User: The target is the transcriptional regulator MraZ from an Actinomycetes bacterium: MVFTGTYERSLDGKGRLVLPPKHRAKLPMGGYLTPHAGCLALFPTDVFEEMLSHMREQVRAGELERAALVGASTSAEEVELDAQGRIVLPPRLRSFAALENEVVVTGVYDHVEIWSAASWQLASDSFTDSAVTVFANGRGV
The starting design is a 65-residue minibinder: SEEEAIEEIILSAFLRLISLRLARDKVRREGGDKKLEELLDRLIAQAESRYSRALAYRARRRFGQ

Backbone model:
């Protein structure tokens, strides 16, 4: 139900990620992995379906094009945990998020985000007392 | 194609934005986690900026039409 905490992880040679135990416990059947700008999002199935339901209502209200709803469905990949609690990050999605060996896995309440370590360093400093310092050094990234 | 890449960027930016907003709405309804709400506020601001830049880029690609 609730995903919290920020964890540093490494991808293995096949692009597999060991989920933190606390996050793994809330994804026993895996979920959906989607390209989000700057990162990947990993949703429990019910949360992914809630997002699609919200988008469907926006389409009905004329606030969103149906193509965006279709794209949300087709861009997502269902992932399962293996016996070691790993998920395979497909090459297309790793390339999209510019993931390398070092990644950060962070809970954002109802889903998980997966970032390159570099991108997360810039983002993480924006919600602490050092956010001003990081912003000045980040040069608008 | 380049058009498909641009639309994928725009879609991914929009998806992140609405997903973070939905999560923040849940945190606000349930209360009590100010650090998580502050994180979500910052991530949403970044997501809004990224979405806006993606839309501006598409508009520039249409320059001269």
């Amino acid at each position: 139900m609730v995903f919290t905490g920020t964890y540093e992880r490494s991808l293995d040679g096949k692009g597999r990620l060991v989920l933190p135990p606390k996050h793994r416990a809330k994804l026993p059947m895996g979920g959906y992995l989607t390209p989000h700008a700057g990162c990947l999002a990993l949703f429990p199935t019910d949360v992914f379906e809630e997002m699609l339901s919200h988008m469907r209502e926006q389409v009905r209200a004329g606030e969103l094009e149906r193509a965006a709803l279709v794209g949300a469905s087709t861009s997502a990949e269902e992932v399962e945990l293996d016996a070691q609690g790993r998920i395979v990050l497909p090459p297309r999605l790793r390339s999209f998020a510019a993931l390398e060996n070092e990644v950060v896995v962070t809970g954002v309440y109802d889903h998980v985000e997966i970032w390159s370590a570099a991108s997360w360093q810039l983002a993480s400093d924006s919600f602490t007392d050092s956010a001003v310092t990081v912003f000045a050094n980040g040069r608008g990234v | 194609s380049e058009e498909e890449a641009i639309e994928e960027i725009i879609l991914s930016a929009f998806l992140r934005l609405i997903s973070l907003r939905l999560a923040r709405d849940k945190v606000r309804r349930e209360g009590g986690d100010k650090k998580l709400e502050e994180l979500l506020d910052r991530l949403i601001a970044q997501a809004e900026s990224r979405y806006s830049r993606a839309l501006a880029y598409r508009a520039r690609r249409r320059f001269g039409q």
Where does it sit?

Advisor: Its first helix runs from target F96 and the H36/A37 loop, past nonpolar M51 and M55, to the Y109/D110 loop. The second helix adds peripheral contacts. All structures and binding effects here are computed, not measured.

User: Would the binder substitutions S12->H and L15->S make binding worse or better?

Advisor: Far worse, by prediction. In the starting design, binder S12 nestles against target H36 and F96 and shares a backbone hydrogen bond with A37, while binder L15 meets target M55 and A72. The variant cannot be placed reliably. Histidine may crowd the loop, or serine may leave the nonpolar patch uncovered.

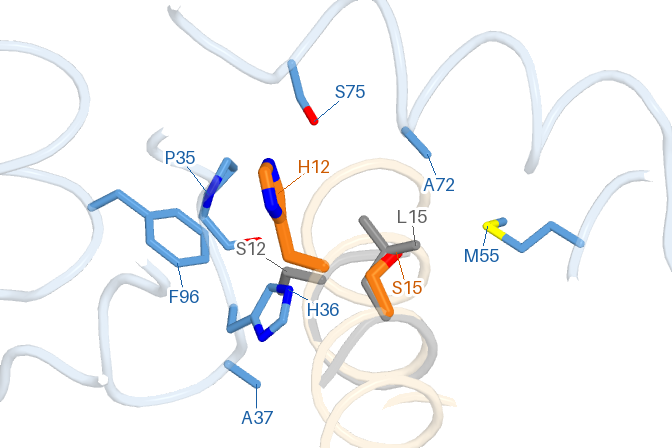
L15->S and S12->H overlaid on the earlier pose near target H36, M55, A72 and F96, with old side chains gray, new ones orange and target residues blue. Here and below, any dashes link polar atoms that lie close in one sampled model; the text counts only contacts that most of the models share.

User: Do A13->V and L43->F hurt binding?

Advisor: Yes, they hurt predicted binding. Binder V13 rests on target A37, which alanine only grazed. On the second helix, binder L43 brushed target V108, but phenylalanine finds no lasting partner, and binder L11 loses target A68. The extra bulk may disturb how the helices sit.

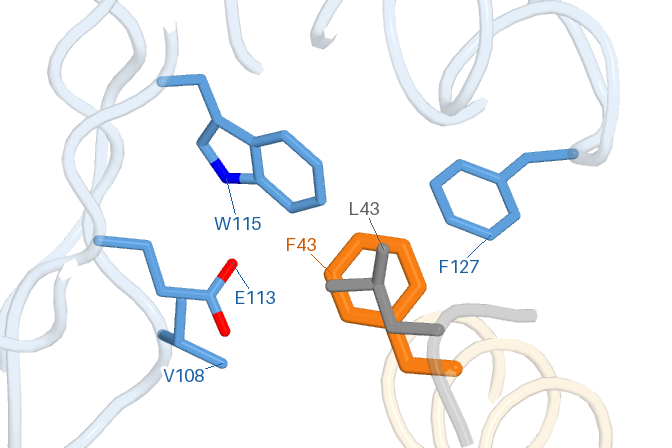
L43->F with target V108, E113, W115 and F127.

User: Gain, loss or no change from A13->I and L15->T?

Advisor: A predicted loss. Binder I13 gains packing against target A37, while binder T15 keeps target M55 but gives up A72. Shorter, more polar threonine may fill that space poorly.

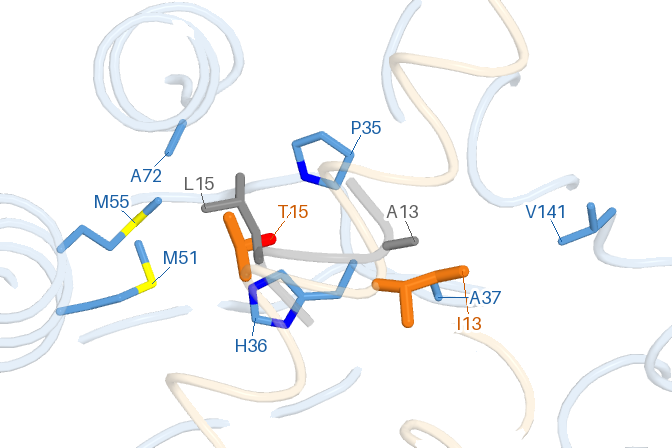
L15->T and A13->I near target A37, M55 and A72.

User: Is the binder improved by L11->Q, E38->D and R42->M?

Advisor: It appears not; modelled binding worsens greatly. Binder L11 covered target A68 and G71. Glutamine stays on G71 and hydrogen-bonds to its backbone, but leaves A68. Binder positions 38 and 42 have little or no target contact either way, so losing nonpolar cover at 11 is the likeliest cause.

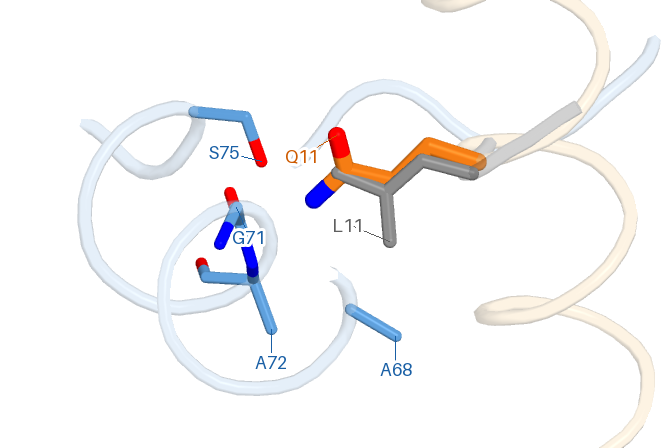
L11->Q beside target A68, G71, A72 and S75.

User: Would L15->E and R16->Y weaken or strengthen binding?

Advisor: They are predicted to weaken it severely. Binder R16 lay against target H36 and W115 and formed a salt bridge with E113. No dependable pose emerges, but tyrosine cannot supply that charge, and glutamate would bring an acid into leucine's nonpolar surroundings.

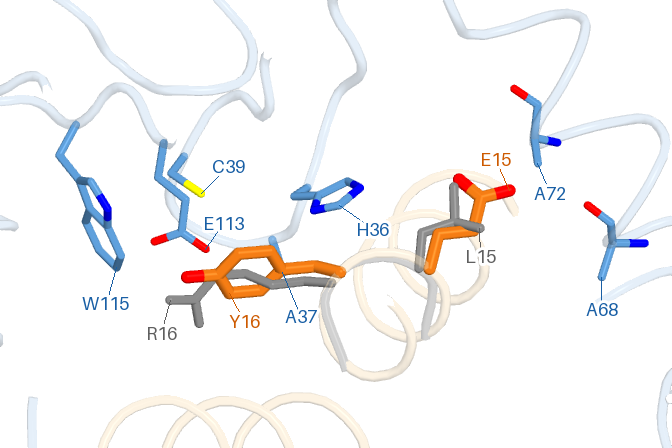
L15->E and R16->Y overlaid on the earlier pose near target H36, A72, E113 and W115.

User: Do R16->F and E30->L harm binding?

Advisor: Yes, computed binding falls sharply. The substitutions remove the groups behind binder R16's salt bridge to target E113 and binder E30's hydrogen bond to target Y109. Either loss could matter, and the variant's placement is uncertain.

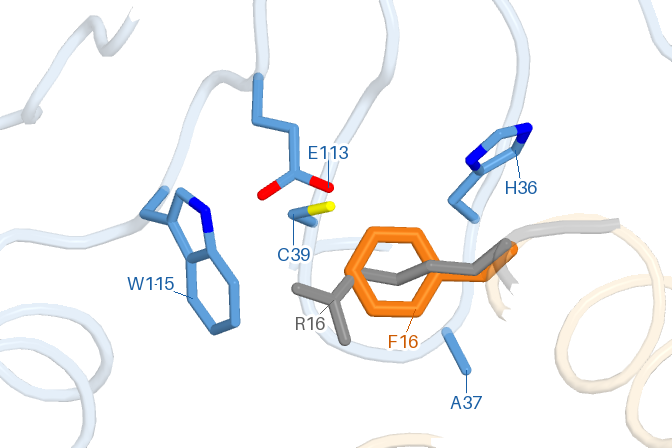
R16->F overlaid on the earlier pose near target H36, E113 and W115.

User: Gain, loss or no change from S12->T, F14->L and K26->L?

Advisor: Essentially no predicted change, so the start remains the running best. Binder T12 keeps serine's contacts and adds target P35. Binder L14 holds target L64 but loses M55. Binder L26 still lies against target Y109 and D110, without lysine's salt bridges to E50 and D110. Those bridges may be dispensable, or gains and losses may cancel.

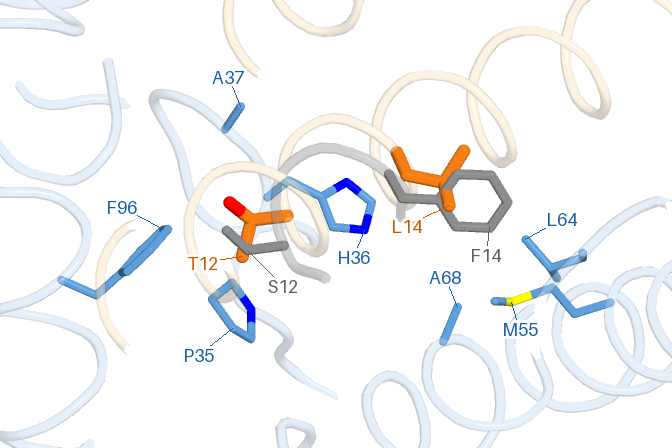
S12->T and F14->L near target P35, H36, M55 and L64.

User: Do L22->F and A23->V improve the binder?

Advisor: It appears not; predicted binding worsens. Binder F22 adds target E50 to leucine's M51 and H54, and binder V23 settles on target Y109, which alanine only skimmed. Elsewhere, binder S12 gains target P35 and binder L11 loses target A68. These mostly added contacts do not explain the decline.

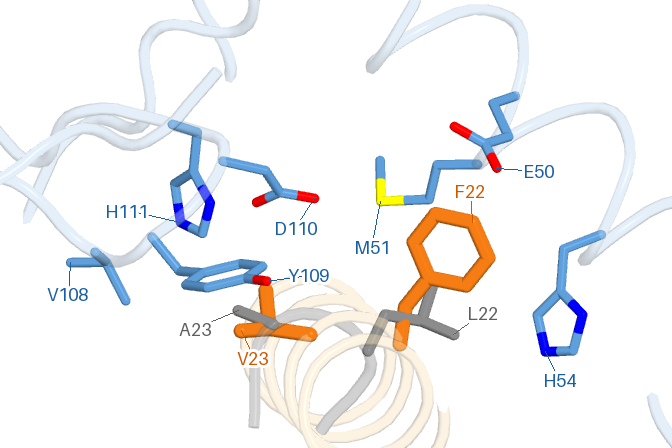
L22->F and A23->V near target E50, M51, H54 and Y109.

User: Hypothetically, would L15->I and K26->R make binding worse or better?

Advisor: Much worse, in the prediction. Binder I15 trades target M55 for M51 while keeping A72. Binder R26 retains the salt bridges but not the packing on target Y109 and D110. The pose shifts: binder A23 meets target Y109, binder E30 loses its hydrogen bond there, and binder R16 leaves target W115. Even with similar chemistry, a different side-chain shape seems able to displace the helix.

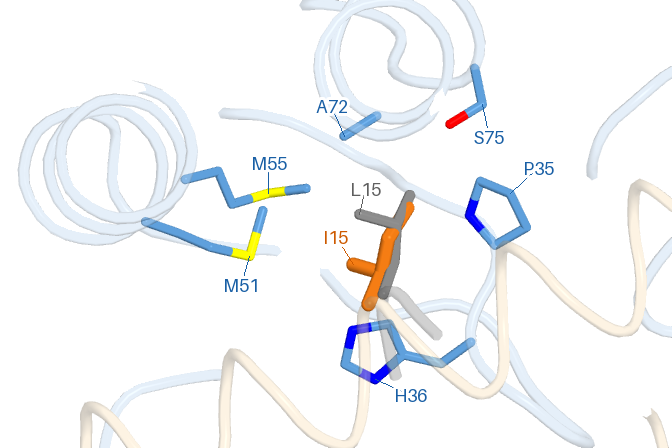
L15->I among target M51, M55 and A72.

User: Do I18->L, A23->Y and K26->F hurt binding?

Advisor: Yes, the predicted damage is large. Binder I18 touched target H54, while binder A23 and K26 faced the target's Y109/D110 loop. The new contacts cannot be trusted, but two aromatic rings may be more than that loop can accommodate.

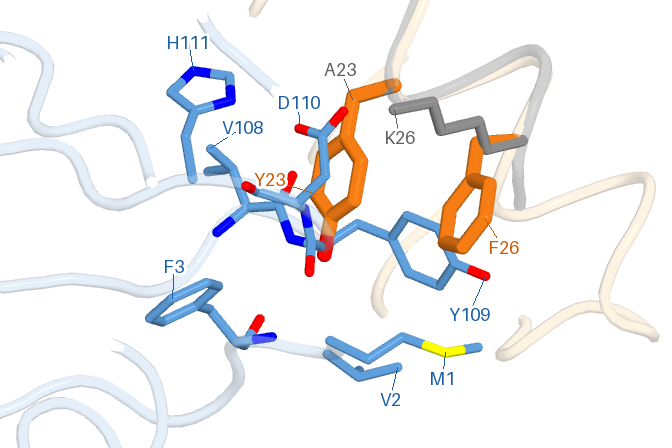
K26->F and A23->Y overlaid on the earlier pose near target V108, Y109 and D110.

User: Gain, loss or no change from L15->V, S19->D and L40->A?

Advisor: A heavy computed loss. Binder S19 sat against target F43, and binder L40 grazed target V108. With no convincing pose, the reasons are guesses: aspartate puts a charge beside an aromatic ring, valine shortens the reach toward target M55 and A72, and alanine may loosen the binder's core.

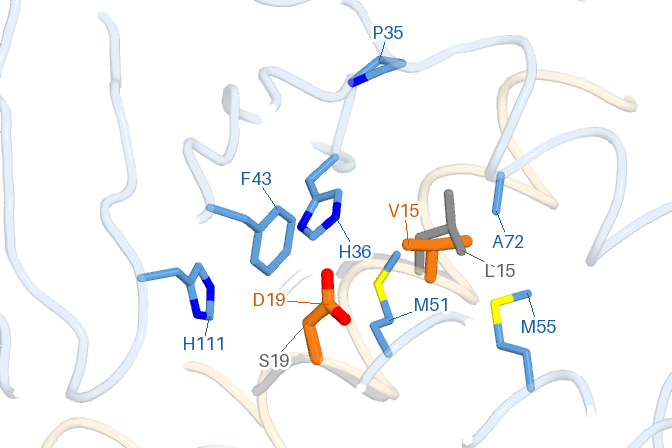
S19->D and L15->V overlaid on the earlier pose near target F43, M55 and A72.

User: Is the binder improved by F14->Y, I18->L and K35->E?

Advisor: It appears not; predicted binding is about the same, and the start is still the running best. Binder Y14 keeps target M55 and L64 and adds a hydrogen bond to Q58. Binder L18 moves from target H54 to M51 and M55. Binder position 35 has no stable target contact either way. Binder E8 loses target F96, perhaps offsetting the additions.

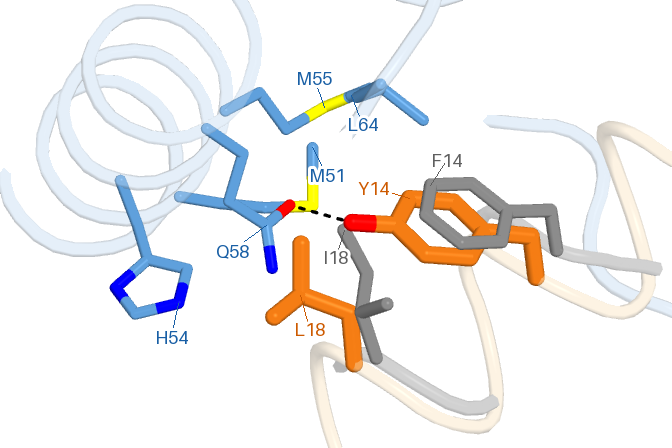
F14->Y and I18->L near target M51, M55, Q58 and L64.

User: Would I18->L with A23->I make binding worse or better?

Advisor: Better, by prediction, and this variant becomes the running best. Binder L18 again exchanges target H54 for the methionines M51 and M55, natural partners for leucine. Binder I23 presses against target Y109 and D110, which alanine hardly reached. Binder E8 and S12 gain target P35, binder L11 slides from target A68 to A72, and binder L15 loosens from target M55 and A72. Since I18->L also appeared in a neutral variant, filling the gap at 23 may be the difference, though neither substitution is tested alone.

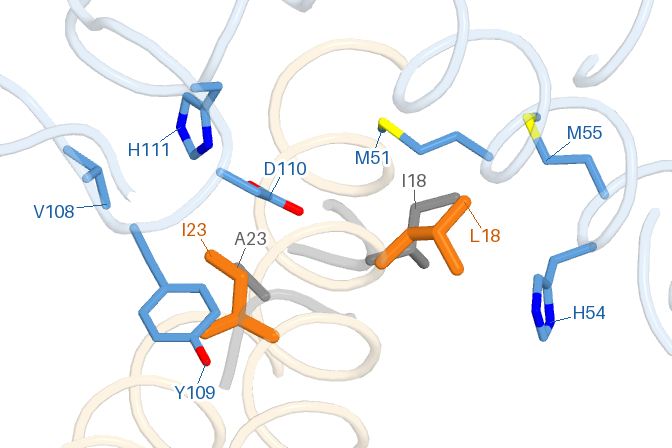
A23->I and I18->L near target M51, M55, Y109 and D110.

User: Does L11->A, together with the reversals L18->I and I23->A, hurt the new running best?

Advisor: Yes, modelled binding drops steeply. Binder A11 no longer holds target G71 and A72, binder I18 returns to target H54, and binder A23 only skims the target's Y109 loop. Some starting contacts return, but binder E8 loses target P35 and its salt bridge to R92. Thinner nonpolar packing along the helix probably accounts for the drop.

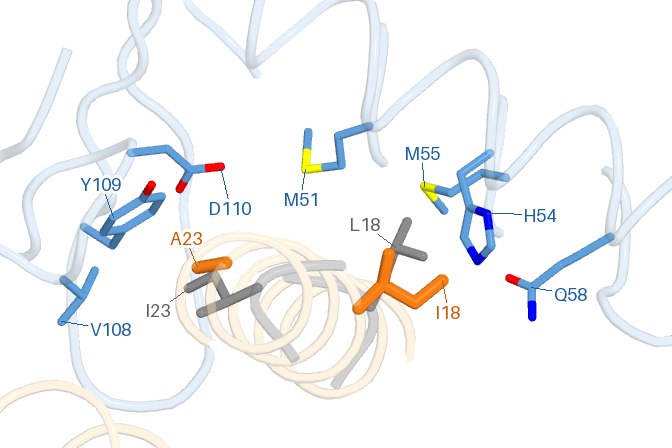
L18->I and I23->A near target M51, H54, M55 and Y109.

User: Gain, loss or no change from I23->F, V27->I and E30->D?

Advisor: A large predicted loss. All three binder positions faced target Y109, I23 and V27 closely and E30 lightly. The variant has no reliable placement, as with tyrosine at 23 earlier. A ring may be too bulky there, though both variants carry other substitutions.

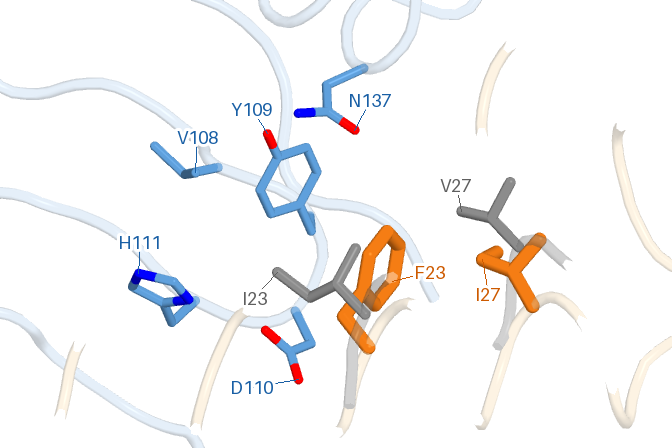
I23->F and V27->I beside target V108, Y109 and D110.

User: Is the binder improved by L15->R and V27->I?

Advisor: It appears not; expected binding is far weaker. In the running best, binder L15 lightly touches a pocket including target P35, H36, M51, M55 and A72. The new pose is unresolved, but burying a long, charged arginine there is probably costly. Binder I27 might also crowd target Y109.

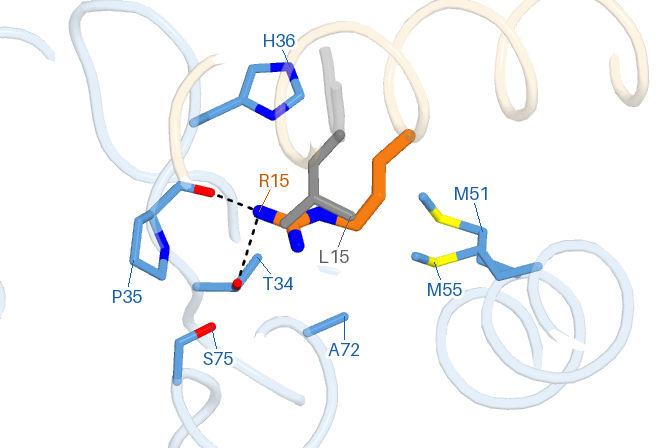
L15->R among target P35, H36, M51, M55 and A72.

User: Would R16->Q and V27->E weaken or strengthen binding?

Advisor: They are predicted to weaken it greatly. Binder Q16 keeps arginine's contacts with target H36 and A37, including a hydrogen bond, but loses the E113 salt bridge. Binder E27 replaces valine's packing on target Y109 with a hydrogen bond. Binder S12 also loses its backbone bond to target A37, and binder E8 leaves target P35. Hydrogen bonds seem poor replacements for the charge pair and nonpolar contact.

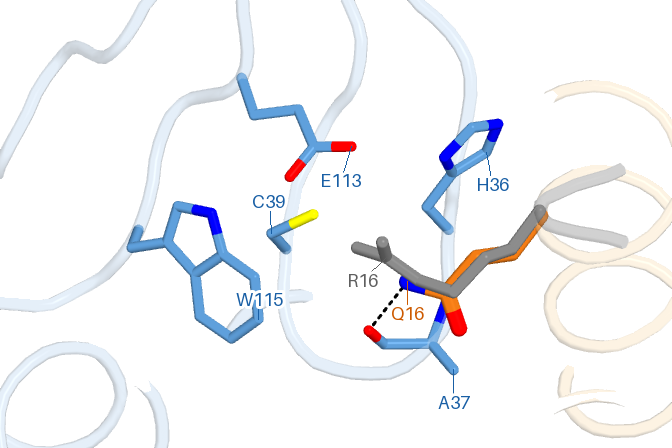
R16->Q near target H36, A37 and E113.

User: Do F14->Y, L22->M and Q46->K hurt binding?

Advisor: No, they help predicted binding, making this variant the running best. Binder Y14 keeps its ring on target M55 and L64 and hydrogen-bonds to Q58. Binder M22 retains target M51 and H54 and adds E50. Binder Q46 grazed target F127, while lysine has no steady partner. Phenylalanine at 22 reached the same residues in a variant that lost ground, so flexible methionine may fit more easily. F14->Y also appeared in a neutral variant, and no single substitution can take the credit.

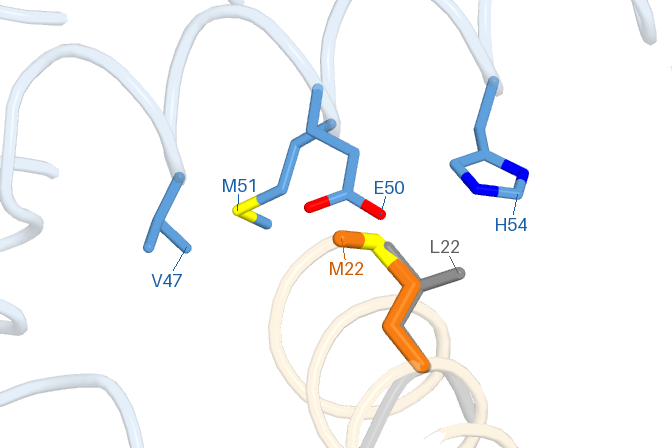
L22->M beside target V47, E50, M51 and H54.

User: Which design is best overall?

Advisor: The one carrying F14->Y, I18->L, L22->M, A23->I and Q46->K. It is predicted to bind far better than the start, with a confidently modelled interface. Its sequence is: SEEEAIEEIILSAYLRLLSLRMIRDKVRREGGDKKLEELLDRLIAKAESRYSRALAYRARRRFGQ

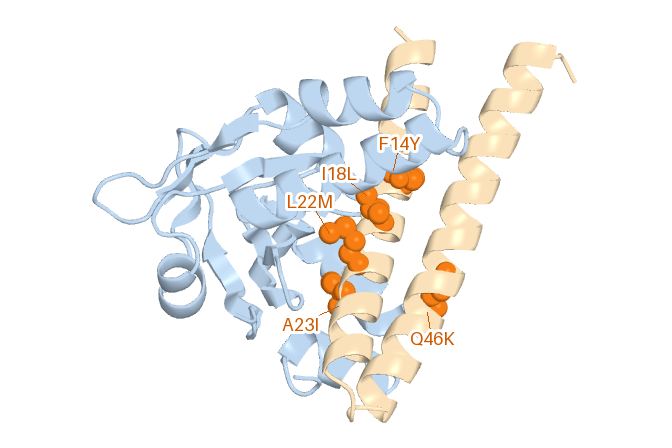
The whole final complex, with the target pale blue, the binder pale orange and side chains that differ from the start as orange spheres.

User: What does this target want from a binder?

Advisor: The predictions favor a helix with a closely fitted nonpolar face and a few polar anchors. Because the substitutions come in groups, each position's preference is an inference.

The nonpolar face uses binder L11 on target G71 and A72, and binder L15, L18 and M22 around target M51, with the latter two also reaching H54. Medium-sized aliphatic side chains, binder I23 and V27, cover target Y109. A ring at binder position 14 spans target M55 and L64, and tyrosine also reaches Q58.

Among the polar positions, the predictions favor binder R16 paired with target E113, serine or threonine at binder position 12 against the target's H36/A37 loop, and small, neutral binder S19 beside target F43. Binder E8 pairs with target R92, and binder K26 with target E50 and D110, although one variant loses the lysine without net cost.

The predictions disfavor polar or tiny side chains at binder position 11, losing the arginine at 16, aromatic rings at 23, and acids at 19 or 27. They also favor keeping leucine at 15, since every variant that replaces it fares worse, even with isoleucine.